Fitting an antibody to the surface of PqqD

Coenzyme PQQ synthesis protein D (PqqD) from Cyclonatronum posed a problem of mixed chemistry. Acidic side chains lay beside greasy ones on its helices, next to an exposed stretch of backbone that offered hydrogen bonds. A binder had to cover the nonpolar surface without leaving polar groups stranded.

The target sequence: MSHPKISDIIKQRPNFASEPVNGERILVPVRGRMAEFNTMLTLNPSASVLWEAINEQTTIESLVEALTNKYEVDRETARADVNEFIDELHTFMTSVPN

The starting antibody Fv: VH: QVQLQESGPGLVAPSQSLSITCTVSGFSLSKYKINWVRQPPGKGLEWLGMIINDRIMAYNSALKSRLSISKDNSKSQVFLKMNSLHTDDTARYYCARQDDNTLDYWGQGTTVTVSS VL: DIVLTQSPASLSASVGETVTITCRASGNLDDRVAWYQQKQGKSPQLLVYYADNLADGVPSRFSGSGSGTQYSLKINSLQPDDFGSYYCQHYFFSHTFGGGTKLEIK

Computed backbone of the complex, before any changes:
């Protein structure tokens, strides 16, 4: 069972261009009304790791493991960070009303 | 009582970097987005960017190559850094708390003059 | 880019008059519009959000209206304390401010 916000993120991903820059990642809307606002998001290195780990098999726990495998962070803190990241990324990628 | 207070260098030479600190109190920095807005003398407000959380920032696309926003939740501080300053960067710089989608509390601002 | 154009850029009015300030957008804002007041030498203060909702503590003589690409701030029965600058802002995801309207009391 996929997380509903993760599923939405995957569905919206083709509407955004993603480019690594100096260890960070830039997300830029390239389609739809969001692109009219000249808005961009910058993901720091750990958020870039999470972005790249998102696929159709992704769960909150698989993202937690992606963080704990690469960074010195306890699992509870990583889970809070992952949930916050997914919430804000989902808000950004789905914020354009039709 | 919600408060934000900016602290910056005052005078900076062109081509150098600007660093401004926003110190907050009366709310948890981990629960609110903090925005930076500047105002050149006699001119209007310009949004610079915001820190959404520890990992995600948004920037005014015209300025993004020169801007960096970060924070330290344990110190209740948000940091603005701007590189490659020009005299046109002379302005009063504000930090402001975002509640939902509006800027409900503002600092008093700090004036930065970029001059040789 | 969404551009906000405020008009007029400045205006003078007498105490007791009613004034309207307009904010025009280059694209639909879906009512995600706020209005701020900035008195001389002070920080901006929120007046209106979501186009027509008054922020807490704002006198009822202020009102916002509009939809789509055109929004207005109306100030009924101007008081001496109302002079200053007024800015519209859209806040879809990022923030964009209008150029401002300076209101001077005659």
């Amino acid at each position: 069972m996929s997380h509903p916000k993760i599923s939405d993120i995957i569905k919206q991903r083709p509407n955004f261009a993603s480019e690594p820059v100096n260890g960070e990642r830039i997300l830029v809307p390239v389609r739809g009304r969001m692109a009219e606002f000249n808005t961009m998001l910058t993901l720091n290195p750990s958020a870039s790791v999470l972005w790249e780990a998102i696929n159709e098999q992704t769960t909150i726990e698989s993202l937690v493991e992606a963080l704990t495998n690469k960074y010195e962070v306890d699992r509870e803190t990583a889970r809070a960070d992952v949930n916050e990241f997914i919430d804000e990324l989902h808000t950004f990628m789905t914020s354009v009303p039709n | 009582q919600v408060q934000l207070q900016e602290s910056g260098p005052g005078l900076v030479a062109p081509s150098q970097s600007l660093s401004i600190t926003c110190t907050v109190s009366g709310f948890s920095l981990s629960k609110y987005k903090i925005n930076w807005v500047r105002q050149p003398p006699g001119k209007g407000l310009e949004w610079l960017g915001m820190i959404i959380n520890d990992r995600i920032m948004a920037y005014n696309s015209a300025l993004k190559s020169r801007l960096s926003i970060s924070k330290d939740n344990s110190k209740s501080q948000v940091f603005l850094k701007m590189n490659s300053l020009h005299t046109d960067d002379t302005a009063r710089y504000y930090c402001a708390r975002q509640d939902d989608n509006t800027l409900d509390y503002w600092g008093q601002g700090t004036t930065v003059t970029v001059s040789s | 880019d969404i551009v906000l154009t405020q008009s007029p850029a400045s205006l003078s009015a007498s105490v007791g008059e009613t004034v309207t300030i307009t904010c025009r957008a280059s694209g639909n804002l879906d009512d995600r519009v706020a209005w701020y007041q900035q008195k001389q030498g002070k920080s901006p203060q929120l007046l209106v959000y979501y186009a027509d909702n008054l922020a807490d503590g704002v006198p009822s003589r202020f009102s916002g209206s509009g939809s789509g690409t055109q929004y207005s701030l109306k100030i009924n029965s101007l008081q001496p304390d109302d002079f200053g600058s007024y800015y519209c802002q859209h806040y879809f995801f990022s923030h964009t401010f209008g150029g401002g309207t300076k209101l001077e009391i005659k």

Every structure here, and every gain, loss or tie, was computed rather than measured. Numbering runs sequentially along each chain and follows no antibody scheme. Each design was built on the incumbent, the best one so far, and compared with it.

The first design was heavy-chain N53L + light-chain L29W. Asn53, in CDR-H2, had rested against the target's Glu84, while Leu29, in CDR-L1, had no steady contact. Predicted affinity decreased, and the starting antibody remained the incumbent. Leu53 touched Glu84 and Glu88, and Trp29 only grazed the target's Phe37. Placing leucine among carboxylates may have cost something, as may the bulky tryptophan.

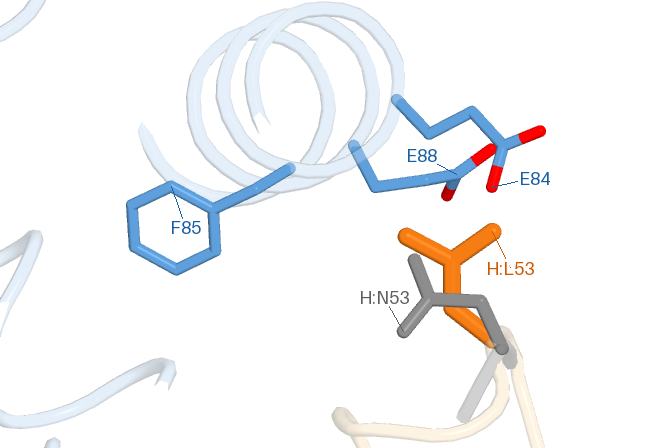
Heavy-chain N53L near target Glu84, Phe85 and Glu88, with the old side chain gray, the new one orange and the target's residues blue. Here and below, any dashes link polar atoms that lie close in one sampled model; the text follows the consensus of the predictions, so the two can differ.

Next came heavy-chain R55M + light-chain R32Y. Arg55, in CDR-H2, had formed a salt bridge with the target's Asp81 and a hydrogen bond with Ser46, while Arg32, in CDR-L1, had leaned on target Pro97. The computed verdict was a large gain, and this became the incumbent. Met55 kept a backbone hydrogen bond to Asn44 and lay against Ser46, Ala47, Leu50, Leu67, Asp81 and Phe85. Tyr32 made no steady contact. A flexible nonpolar chain plausibly suited this largely greasy pocket better than a charge, although the two substitutions were never tested apart.

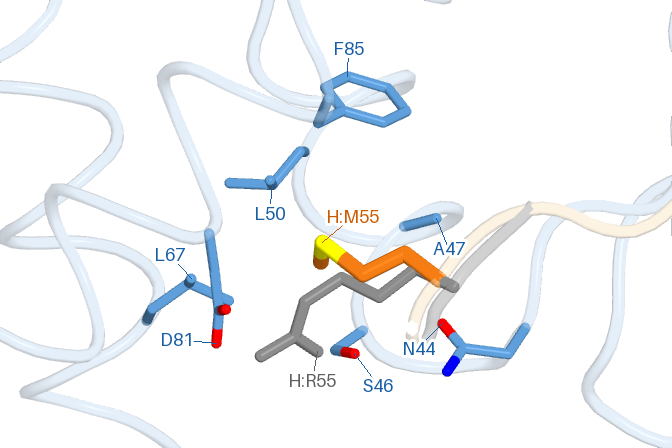
Heavy-chain R55M with target Asn44, Ser46, Ala47, Leu50, Leu67, Asp81 and Phe85.

Light-chain F93L changed a CDR-L3 ring that had contacted the target's Met34, Thr39, Thr91, Phe92 and Ser95. Modelled binding was worse than the incumbent's, so it was dropped. Leu93 lost both threonines, suggesting that a smaller side chain could not span the patch.

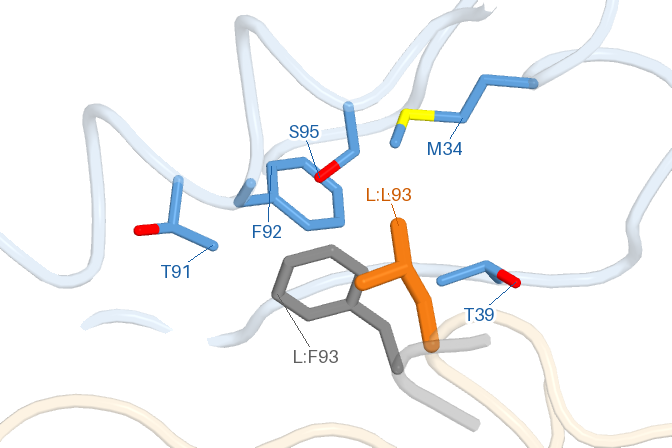
Light-chain F93L with target Met34, Thr39, Thr91, Phe92 and Ser95.

Heavy-chain M55D + Q98E replaced the methionine in the pocket by target Ala47 and Phe85, along with a CDR-H3 glutamine that had no steady partner. The variant showed far poorer predicted binding and was discarded. No reliable pose emerged. Burying a carboxylate near the target's Asp81 would probably be costly, but Glu98 may have contributed too.

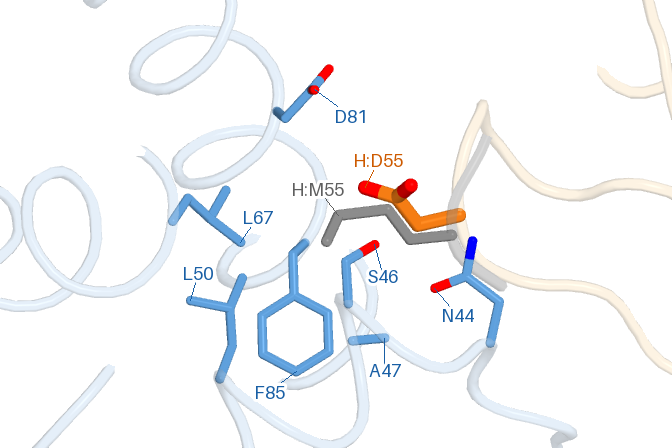
Heavy-chain M55D, laid onto the earlier design's pose, with target Asn44, Ala47, Asp81, Phe85 and their neighbors.

In heavy-chain I52D + light-chain F93H, the outgoing CDR-H2 isoleucine had sat against target Glu88, and the phenylalanine had covered the patch around target Phe92. According to the prediction, the pair made the binder much worse at holding the target, and the incumbent stayed. Asp52 put a negative charge beside Glu88. His93 kept Met34 and formed hydrogen bonds with Thr39 and Ser95, but lost Thr91 and Phe92. Repulsion and thinner nonpolar packing were both plausible causes.

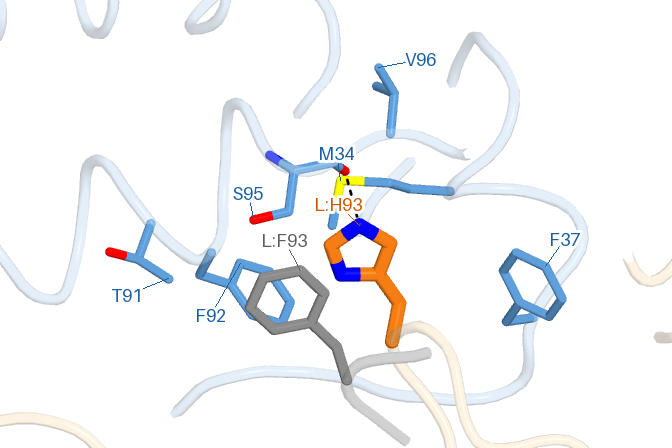
Light-chain F93H, with the old binder laid onto the new pose, near target Met34, Phe37, Thr91, Phe92, Ser95 and Val96.

Heavy-chain I52M altered the same neighbor of target Glu88 on its own. Predicted affinity was roughly maintained, and Ile52 was retained. Methionine made the same contact, so the position apparently tolerated another uncharged chain of similar size.

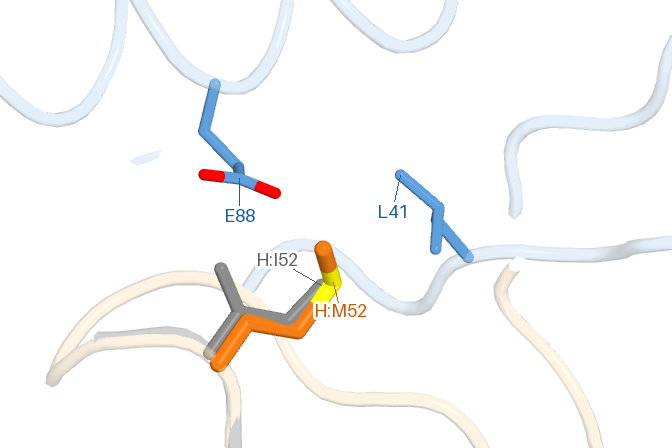
Heavy-chain I52M with target Leu41 and Glu88.

Light-chain D30I replaced a CDR-L1 aspartate that had formed a salt bridge with the target's Arg33 and touched Pro97. The computed result was neutral, leaving the incumbent in place. Ile30 settled against Arg33, Phe37, Pro97 and Asn98, and this wider packing may have offset the lost charge pair.

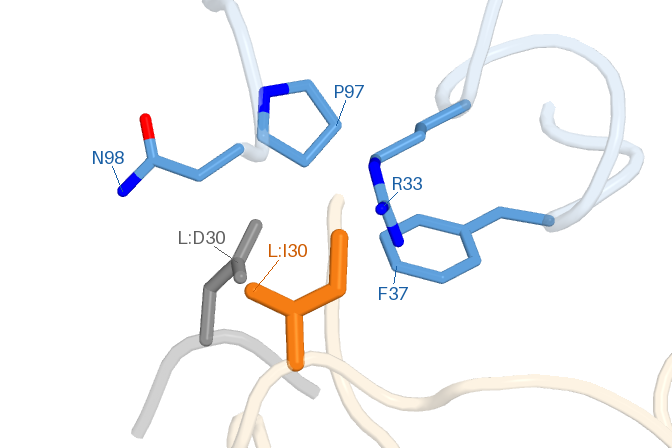
Light-chain D30I with target Arg33, Phe37, Pro97 and Asn98.

Light-chain N53S + F92M combined a CDR-L2 position without steady contacts and a CDR-L3 ring that had touched target Met34, Phe37, Ser95 and Pro97. Modelled binding was better than the incumbent's, and both substitutions were carried forward. Ser53 stayed clear of the target, and Met92 touched only Ser95. Elsewhere, heavy-chain Trp47 reached target Thr39, and heavy-chain Asn53 and Met55 reached Glu84, though Met55 lost Ser46 and Leu50. The binder may have reseated itself, but the contacts did not clearly explain the gain.

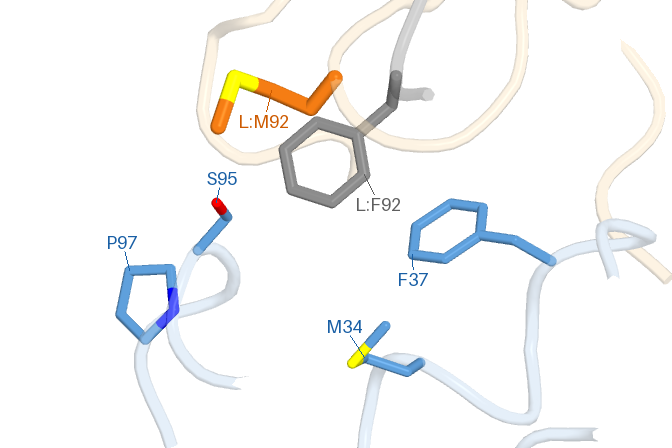
Light-chain F92M with target Met34, Phe37, Ser95 and Pro97.

Heavy-chain I52P + I56Y changed two CDR-H2 isoleucines, the first beside target Glu88 and the second against Leu41, Leu43 and Phe85. This variant showed much poorer predicted binding and was set aside. It had no dependable pose. Proline might have distorted the loop, or tyrosine might have fitted badly among the target's nonpolar residues.

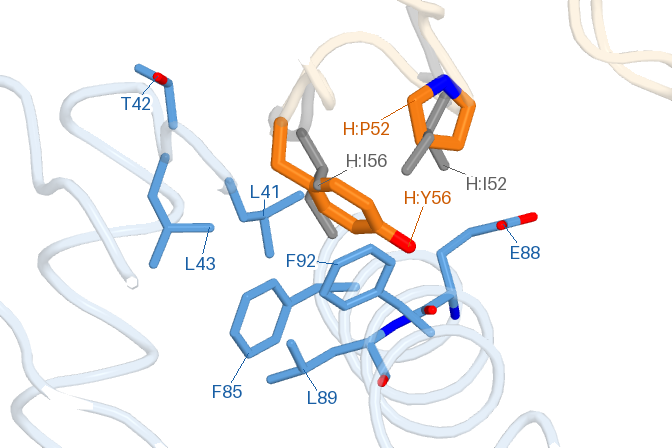
Heavy-chain I52P + I56Y with target Leu41, Thr42, Leu43, Phe85, Glu88, Leu89 and Phe92.

Heavy-chain M55Y returned to the methionine, by then lying against target Asn44, Ala47, Asp81, Glu84 and Phe85. The prediction had it holding the target far less well, so Met55 stayed. Tyr55 kept the backbone bond to Asn44 and added a hydrogen bond to Asp81, but lost Glu84 and Phe85. As with the original arginine, a polar link to Asp81 seemed a poor substitute for nonpolar fit, and the rigid ring probably adapted less easily.

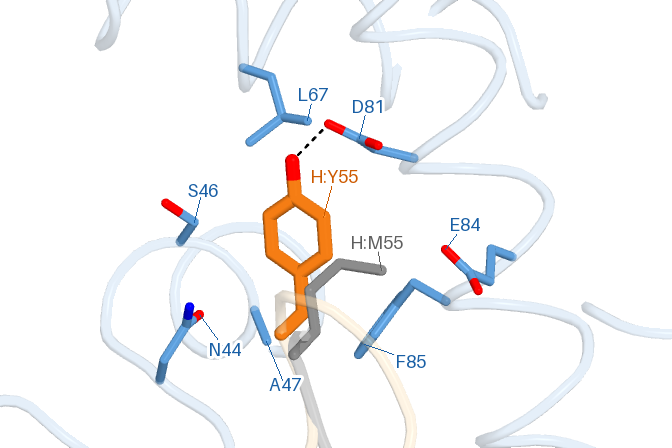
Heavy-chain M55Y with target Asn44, Ser46, Ala47, Leu67, Asp81, Glu84 and Phe85.

Heavy-chain I56S + light-chain Y32H exchanged the isoleucine against target Leu41, Leu43 and Phe85, and a tyrosine that only brushed Ser95. Expected affinity fell sharply, and neither was kept. The complex could not be placed with confidence. A small polar serine would likely leave that greasy patch uncovered, though the histidine's share was unknown.

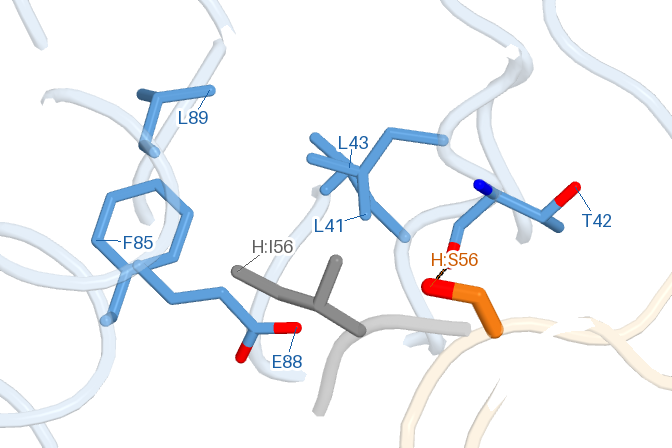
Heavy-chain I56S with target Leu41, Thr42, Leu43, Phe85, Glu88 and Leu89.

Light-chain S94G removed a CDR-L3 side chain from a residue that had touched and hydrogen-bonded to target Thr39. The computed verdict was a gain, making this the incumbent. Gly94 hardly met Thr39, but heavy-chain Met50 and Ile52 now reached the target's Phe92, and light-chain Met92 reached Phe37. Heavy-chain Ile56 lost Leu41, and light-chain Phe93 lost Ser95. Glycine's small size or backbone freedom perhaps let its neighbors settle onto the target's aromatic rings.

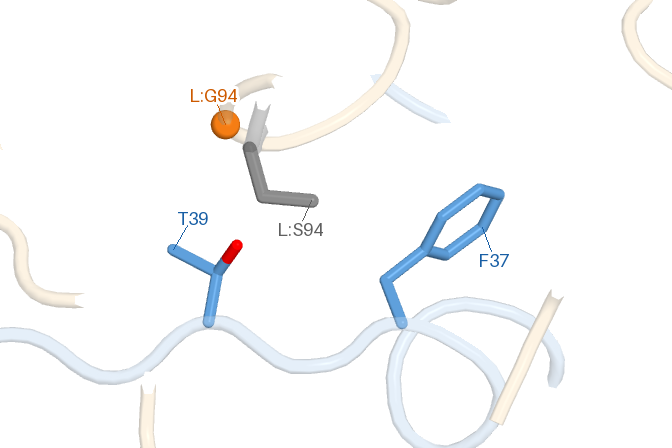
Light-chain S94G with target Phe37 and Thr39.

Heavy-chain S28P changed a CDR-H1 residue with no steady target contact. Modelled binding was on par with the incumbent's, and the substitution was not adopted. Proline made no steady contact either, which probably explained the tie.

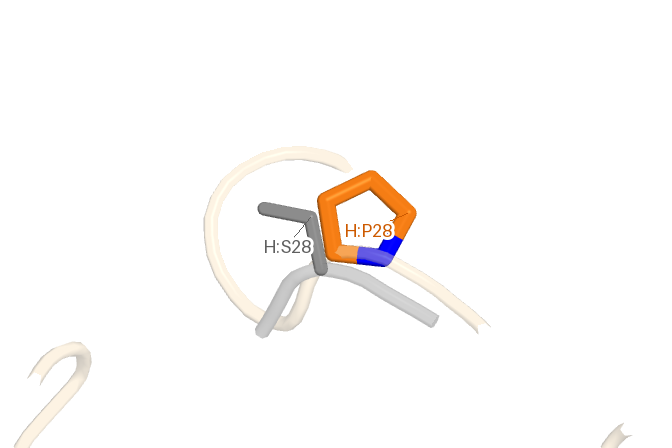
Heavy-chain S28P, with no target residue close enough to draw.

Heavy-chain M55F + light-chain F93D altered the methionine between target Ala47 and Phe85, and the ring now contacting target Pro29, Phe37, Thr39, Phe92 and Val96. The variant showed far poorer predicted binding and was dropped. Phe55 kept most of methionine's partners but lost Ala47, while Asp93 touched only Met34 and Phe37. Heavy-chain Met50 and Ile52 also left the target's Phe92. A charge in that nonpolar patch was a likely liability, and the ring at 55 may have added to it.

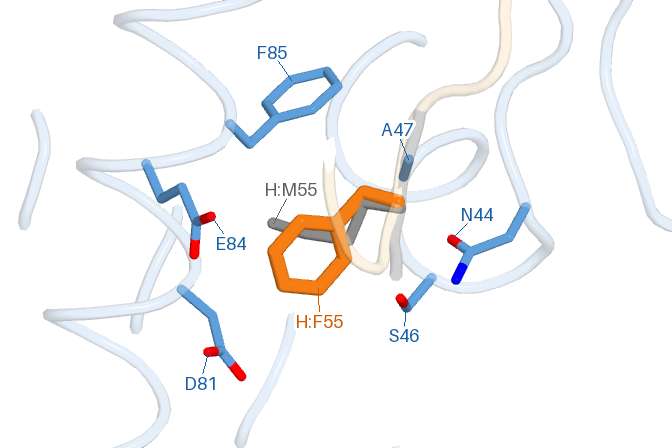
Heavy-chain M55F with target Asn44, Ser46, Ala47, Asp81, Glu84 and Phe85.

In heavy-chain D54Y + I56G, the CDR-H2 aspartate had made a backbone hydrogen bond to target Asn44, and the isoleucine had rested on Leu43, Phe85, Glu88 and Leu89. According to the prediction, the binder became much worse at holding the target, and the incumbent stood. Tyr54 lay against Ser46, Asp81, Glu84 and Phe85, while Gly56 merely skimmed Thr42 and Asn44. Met55 picked up Leu41, Leu43 and Glu88, as though the loop had shifted to fill isoleucine's place, apparently without making up the loss.

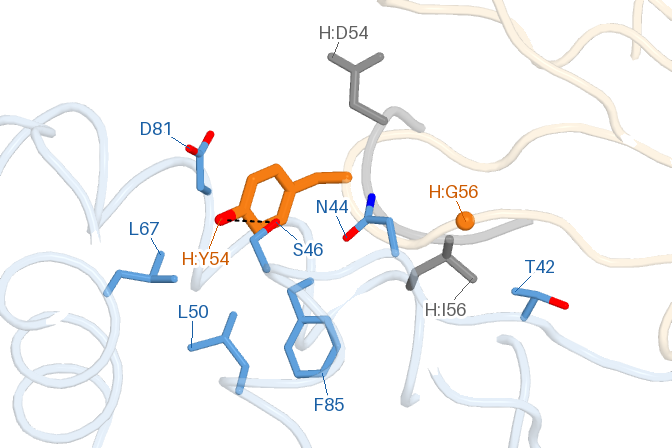
Heavy-chain D54Y + I56G with target Thr42, Asn44, Ser46, Leu50, Leu67, Asp81 and Phe85.

The best design overall carried heavy-chain R55M and light-chain R32Y + N53S + F92M + S94G. It had a confidently modelled interface and was predicted to bind far better than the starting antibody.

Its sequence: VH: QVQLQESGPGLVAPSQSLSITCTVSGFSLSKYKINWVRQPPGKGLEWLGMIINDMIMAYNSALKSRLSISKDNSKSQVFLKMNSLHTDDTARYYCARQDDNTLDYWGQGTTVTVSS VL: DIVLTQSPASLSASVGETVTITCRASGNLDDYVAWYQQKQGKSPQLLVYYADSLADGVPSRFSGSGSGTQYSLKINSLQPDDFGSYYCQHYMFGHTFGGGTKLEIK

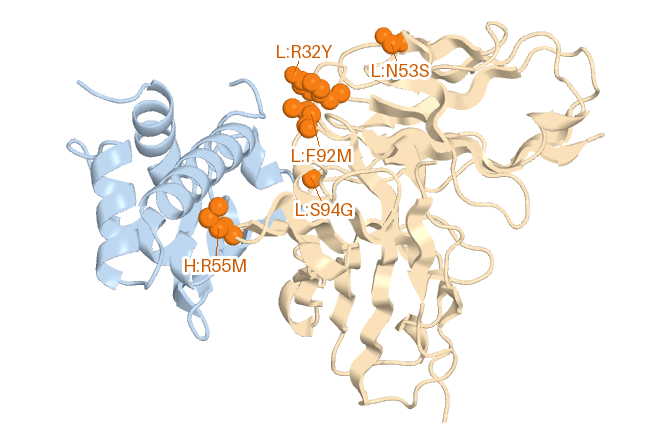
The whole final complex, with the target pale blue, the binder pale orange and side chains that differ from the start shown as orange spheres.

The predictions favored an interface carried by CDR-H2 and CDR-L3. Heavy-chain residues 54, 55, 57 and 59 made backbone hydrogen bonds along target Met40, Thr42 and Asn44, and heavy-chain Lys33 paired with target Glu88. Around that support, the preferred side chains were nonpolar: a flexible methionine at heavy-chain 55 by target Ala47 and Phe85, isoleucine at heavy-chain 56 against Leu43 and Leu89, and isoleucine or methionine at heavy-chain 52. The light chain did best with phenylalanine at 93, spanning target Phe37 and Phe92, and glycine at 94, while position 30 accepted either aspartate or isoleucine.

The clearest things to avoid in the models were tyrosine at heavy-chain 55 and leucine at light-chain 93, each tested alone. Paired substitutions also warned, less directly, against acids at heavy-chain 52 and 55 or light-chain 93, and against replacing heavy-chain Ile56 with something tiny, polar or bulky. Across these designs, a close nonpolar fit tended to count for more than an extra hydrogen bond or salt bridge.